The target was a cupin type-2 domain-containing protein from Actinomycetes.

Target sequence: MMSTRVVSTAGEGEELTAPDATITVRISGKHTGGAFELFEVDAPRGEAAPPHRTPWPKAYYVVHGRMAVLLDGELHDLSPGSAIVIPPNAPHTFTVHTPSVQFLAFAVGDVMSAFFRDLSSHGLEALGRHGVTQ

Starting binder, a nanobody numbered sequentially along its chain: EVQLVESGGGQVETGGSLRLSCQASGSLSDIWAMAWFRQRPGKEREFVATIYLRFGKTTYGSSVKGRFTISRDNAKSTVYLQMNSLKPEDTAVYYCYALSYTGDSWGQGTQVTVSS

Predicted starting complex, target first:
Amino acid sequence: MMSTRVVSTAGEGEELTAPDATITVRISGKHTGGAFELFEVDAPRGEAAPPHRTPWPKAYYVVHGRMAVLLDGELHDLSPGSAIVIPPNAPHTFTVHTPSVQFLAFAVGDVMSAFFRDLSSHGLEALGRHGVTQ
Amino acid sequence: EVQLVESGGGQVETGGSLRLSCQASGSLSDIWAMAWFRQRPGKEREFVATIYLRFGKTTYGSSVKGRFTISRDNAKSTVYLQMNSLKPEDTAVYYCYALSYTGDSWGQGTQVTVSS
């Protein structure tokens, strides 16, 4: 019988290692019927990946620390409590200003976790396989 | 625009070793990640290894993990692929790839041939 998990408590969720962040799957698409996923992202100071495009839309919500998101060539400073929408295929990246940042990433659909698993295991090969471009 | 030049390919017997080099134009600090891909005869290009240059993290394709090591020398703007315990199945053209903040680049490739 299918059941929907409604609670993710601290310490739950698959932890994936990106090159300059730790990404925890806090709500999996398999528990939302493929509608969305929620991630906790912990990143150290400095620039993230080069500006890139993802075919899925997403949003960030800053929990602690300070970061800037470069979106469509414009820089947006985010502090705790700030949120930003990343439209599909919009070029974006981020830079962390404090020693670390923690933000939530909300992703429409159920493909972002598969991308991060693939990136963790297969490096840059994952970009083409998931439609992630510059 | 980053230019990449591979070298170090050649012929080696099964069980032998080779070290490939990929020299980038400009500083490695302008590049986020470098990778090696290969194209075996009659096959599509496949992933071999990645190095993320900020913290030096690496990933490897399953067929080469434990045998190949990717590394860098910042002073020479060069990334290396140390290939040990080579097998005939490693025969391929090896391509260097760089993903920088201004775009991506591919090298022209270097041939590695592993004889029985």

All structures and outcomes described here were computed, and none was measured.

The first trial made the binder substitution T59S in CDR2, where threonine had only grazed target residues S120 to G123. Our model estimated that T59S diminished binding. The serine lay at the edge of target L119, S120 and G123, and binder K57 gained a hydrogen bond to the backbone of target A18. However, binder T50 lost its hydrogen bond to the backbone of target L124, and binder L99 left target Q134. These indirect losses may have caused the decline, and the starting design remained the running best.

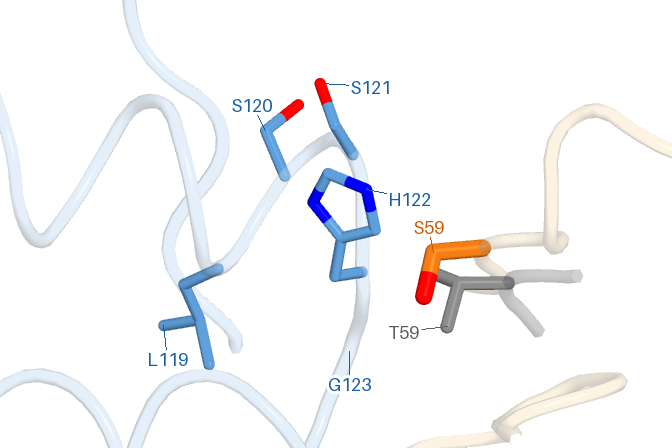
T59S near target L119 to G123, with the old side chain in gray, the new one in orange and target residues in blue. Only one of the repeated predictions is pictured each time, with dashes for its possible hydrogen bonds; the description keeps to bonds found in a majority of the models.

The next trial, T50D, replaced a CDR2 threonine that packed against target L124 and hydrogen-bonded to its backbone. With T50D in place, predicted binding rose. Aspartate kept both interactions, and binder W32 gained packing against target D20. A carboxylate may have made a better partner for the backbone, although the nearly unchanged contacts did not establish this. T50D entered the running best.

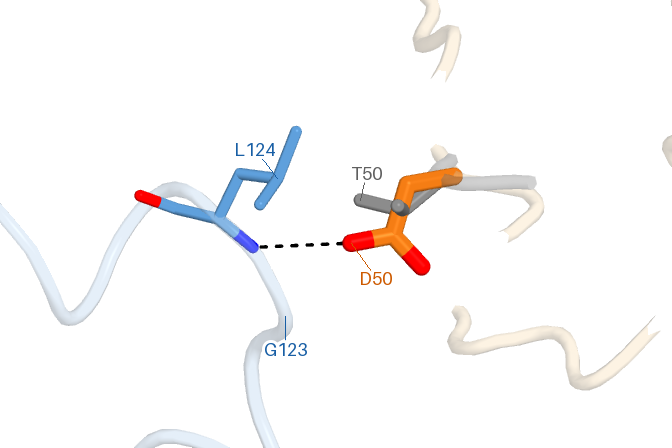
T50D beside target G123 and L124.

Y101D+G103L altered CDR3. Binder Y101 had hydrogen-bonded to target E47 and the A48 backbone while resting on A49, P50 and P51, and binder G103 had skimmed target Q134. The predicted result was much poorer binding. The variant could not be placed on the target with confidence and was dropped. Trading an aromatic ring on prolines for a negative charge near target E47 was a plausible cause, but the added leucine could also have contributed.

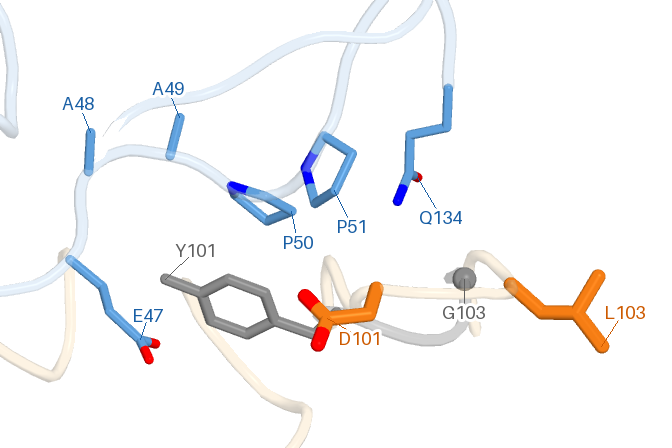
Y101D+G103L with target E47 to P51 and Q134.

A33W+G103Y introduced aromatic rings in CDR1 and CDR3, where binder A33 and G103 had lightly touched target L124 and Q134, respectively. With this pair in place, the binder was expected to bind far less well. No reliable binding geometry emerged, and neither substitution was kept. Either ring may have been too large for its site.

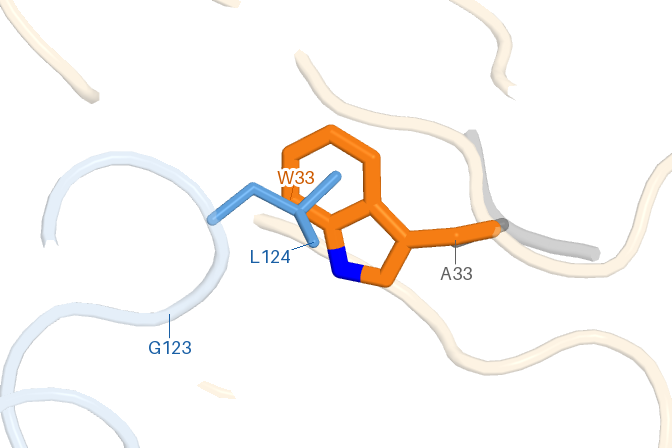
A33W near target G123 and L124, with the variant laid onto the earlier design's pose.

Y52R+F55S replaced two CDR2 rings, of which Y52 had packed against target P19 and L124, and F55 against target P44. The prediction for this pair was sharply reduced binding. The binder's position became uncertain, and the running best stood. A charged side chain and a small polar one probably suited these nonpolar surfaces poorly, though their effects were not separated.

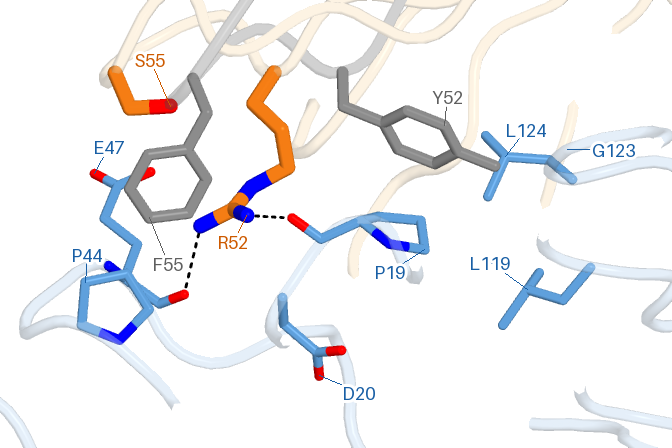
Y52R+F55S among target residues including P19, P44 and L124.

S100E changed a CDR3 serine whose backbone hydrogen-bonded to target Q134. Our model estimated that binding was essentially unchanged. Glutamate kept that bond, probably because a main-chain interaction depends little on the side chain. Binder A33 gained packing against target L124, while binder Y101 lost its hydrogen bond to the backbone of target A48. S100E was not carried forward.

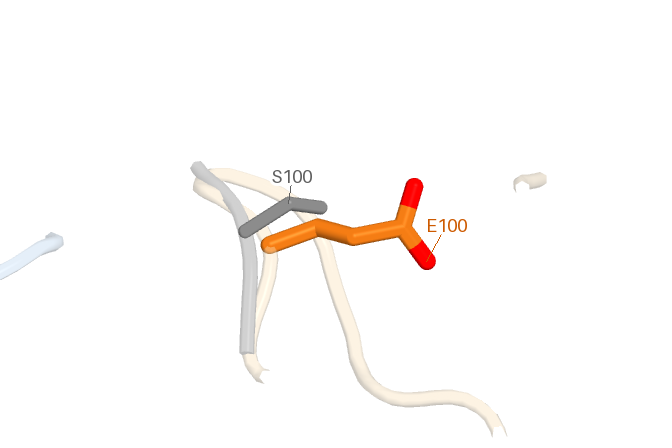
S100E, with no target residue close enough to be drawn.

T59K returned to binder position 59, where the threonine now rested against target H122 and G123. With lysine in place, predicted binding fell steeply. The lysine hydrogen-bonded to the backbone of target S120 but gave up the threonine's packing, and binder L99 gained contact with target P50. A long, charged side chain apparently fitted this spot less well than a compact one, and threonine was retained.

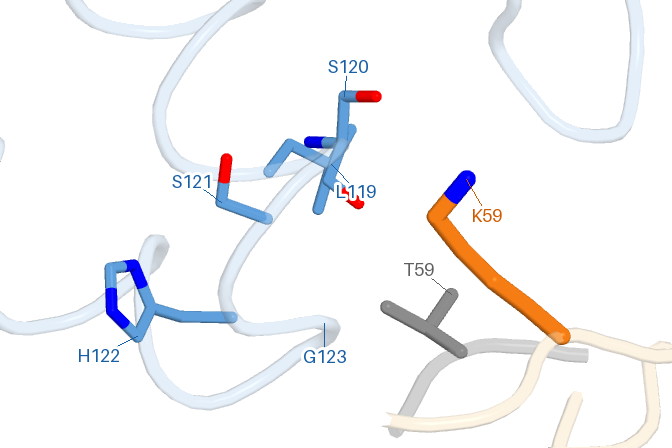
T59K alongside target L119 to G123.

R54I replaced a CDR2 arginine that hydrogen-bonded to the backbone of target R45 and E47 and lay against G46. The computed outcome was much poorer binding. Isoleucine made only glancing contact with target E47. Its side chain could not donate hydrogen bonds, which likely left this target loop without a partner. Arginine stayed in the running best.

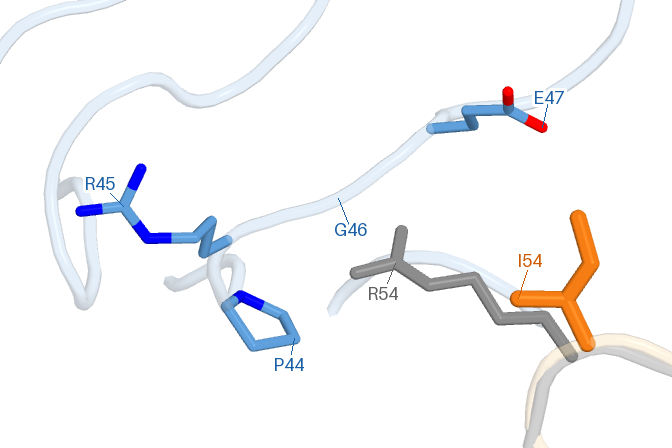
R54I next to target P44, R45, G46 and E47.

Y52F removed the hydroxyl from the binder ring that packed against target P19 and L124. With Y52F in place, the binder was expected to bind better. Phenylalanine kept both contacts and added target G123. Binder A33 also packed against target L124, and binder K57 hydrogen-bonded to the backbone of target S120. This largely nonpolar site seemed to favor the ring without its polar tip. Y52F joined T50D in the running best.

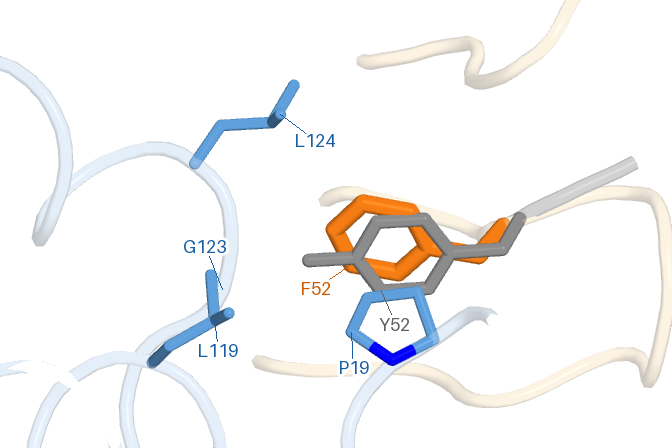
Y52F with target P19, L119, G123 and L124.

T59G removed the side chain of a binder threonine that, by this stage, packed against target H122 and G123 and hydrogen-bonded to the H122 backbone. The prediction was a large reduction in binding. Glycine held no lasting contact with the target, and binder Y101 lost its packing against target A49. Lost contacts and a more flexible backbone were both plausible causes, and T59G was discarded.

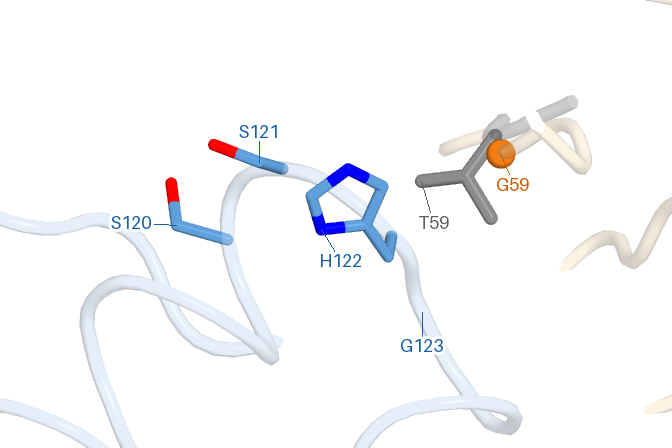
T59G near target S120 to G123.

A33I enlarged the CDR1 alanine, which now sat against target L124. Our model estimated that A33I greatly diminished binding. It yielded no dependable arrangement of the complex, and alanine was kept. This single substitution suggested that there was little room beside target L124, consistent with the earlier variant containing A33W.

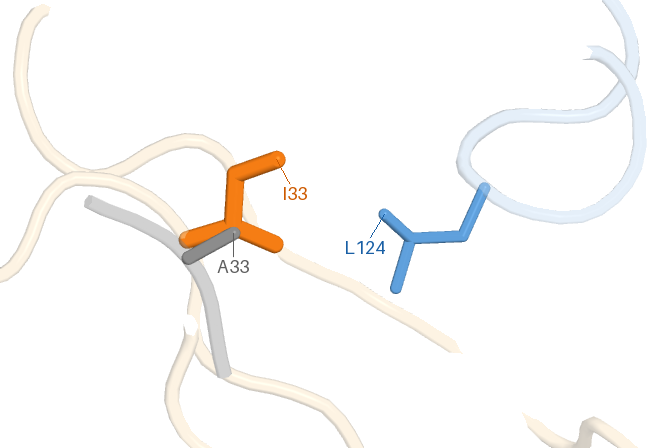
A33I beside target L124.

R54G removed the binder arginine that lay on target G46 and hydrogen-bonded to the backbone on either side, at R45 and E47. With glycine in place, predicted binding fell sharply. Position 54 no longer engaged the target steadily, although binder Y101 gained packing against target P51. As with R54I, the likely cause was loss of the arginine's reach and hydrogen bonds. The running best was unchanged.

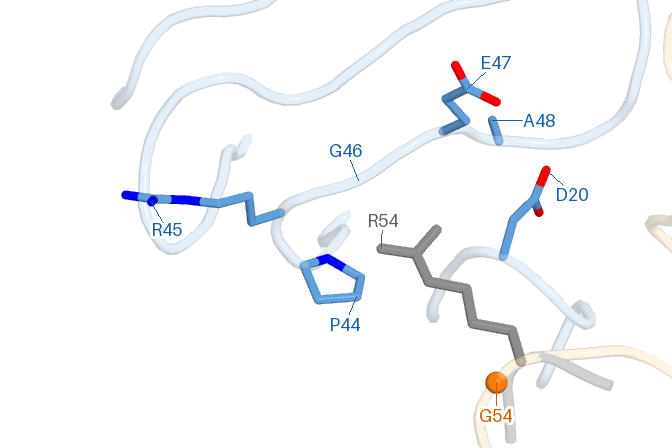
R54G with target D20 and P44 to A48.

L99Y+D104T changed CDR3, where L99 had packed against target Q134 and D104 had only brushed it. The predicted result was improved binding. Tyrosine kept the contact with target Q134 and also reached P50 and L127, whereas threonine remained at the fringe of Q134. The larger ring may have helped by bridging a target loop and helix, but removal of the aspartate's charge could also have mattered. Both substitutions entered the running best.

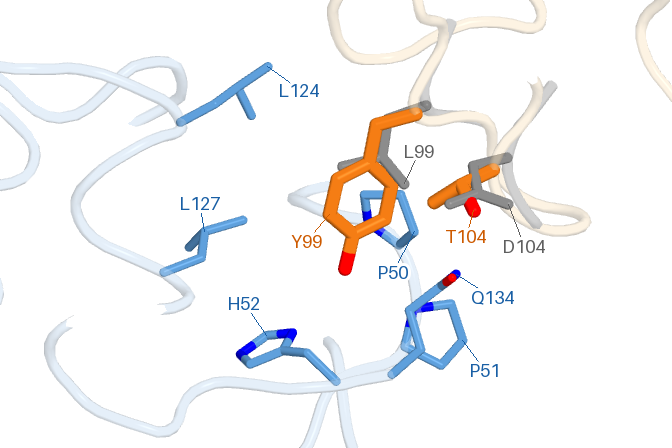
L99Y+D104T among target residues including P50, L127 and Q134.

T59S was then tried on this new background, in which binder T59 packed against target H122 and G123. With serine in place, the binder was expected to bind about as well as before. Serine stayed against target H122 and hydrogen-bonded to the G123 backbone, while binder W32 lost its packing against target D20. Serine had made only marginal contacts in the first trial, so its acceptability probably depended on the surrounding interface. The running best kept threonine.

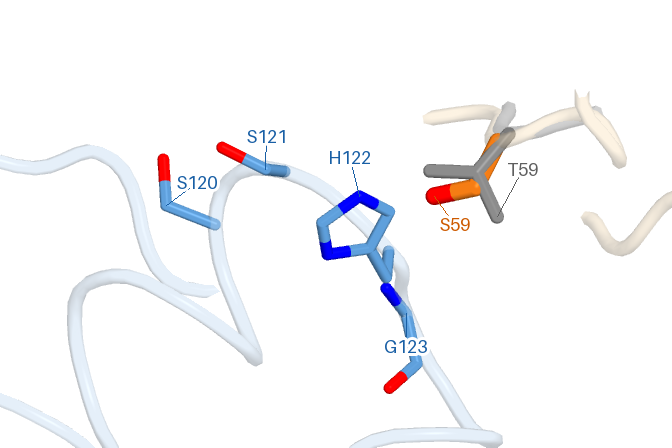
T59S beside target S120 to G123.

F55V+T59S combined that substitution with a second in CDR2. Binder F55 had rested on target P44, and binder T59 on target H122 and G123. The prediction for the pair was reduced binding. Serine made the same contacts as in the preceding trial, but valine left target P44 and only grazed P19. Binder R54 lost its hydrogen bond to the backbone of target R45 and its packing against G46, and binder W32 lost its hydrogen bond to target D20. New contacts from binder W32, Y97 and Y99 to target A48, Q134 and the P50 backbone, respectively, apparently did not compensate. Because T59S alone had been about neutral here, loss of the F55 ring was the likelier cause. The pair was not adopted.

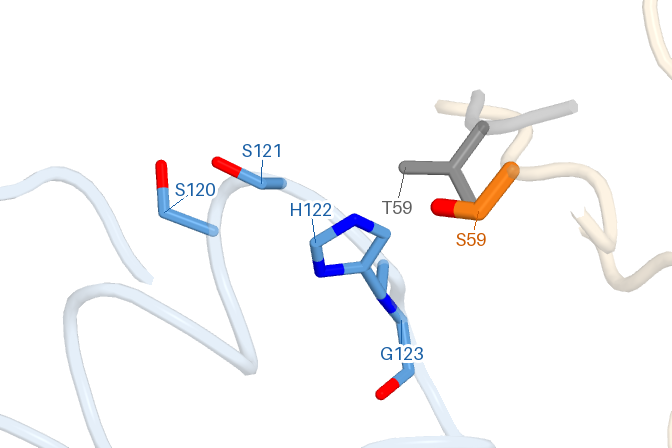
The T59S substitution of this pair, with target S120 to G123.

The best design overall carried T50D+Y52F+L99Y+D104T. It was predicted to bind far better than the starting design, and its interface was modelled with confidence.

Final sequence: EVQLVESGGGQVETGGSLRLSCQASGSLSDIWAMAWFRQRPGKEREFVADIFLRFGKTTYGSSVKGRFTISRDNAKSTVYLQMNSLKPEDTAVYYCYAYSYTGTSWGQGTQVTVSS

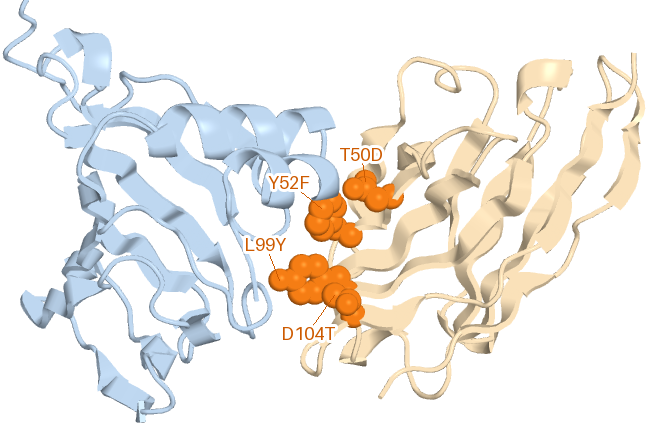
The whole final complex, with the target in pale blue, the binder in pale orange and the side chains that differ from the start as orange spheres.

Taken together, the predictions favored a binder that covered the target's loop prolines with aromatic rings and offered polar partners to its backbone. Binder W32 lay on target P19 and P50, F52 on P19 and L124, F55 on P44, and Y99 and Y101 on P50. Phenylalanine was preferred to tyrosine at position 52, while Y99 was tested only together with T104. Among the binder's polar residues, the predictions favored arginine at 54 for the backbone of target R45 and E47, and aspartate at 50 for the backbone of target L124. Compact side chains suited binder positions 33 and 59: alanine against target L124, and threonine against target H122 and G123, with serine tolerated at 59 only in the later background.

The predictions argued against bulk at binder position 33, isoleucine or glycine at 54, lysine or glycine at 59, and probably loss of the ring at 55. Y101D, Y52R and large residues at 103 appeared only in strongly disfavored pairs, so their individual costs remained unresolved.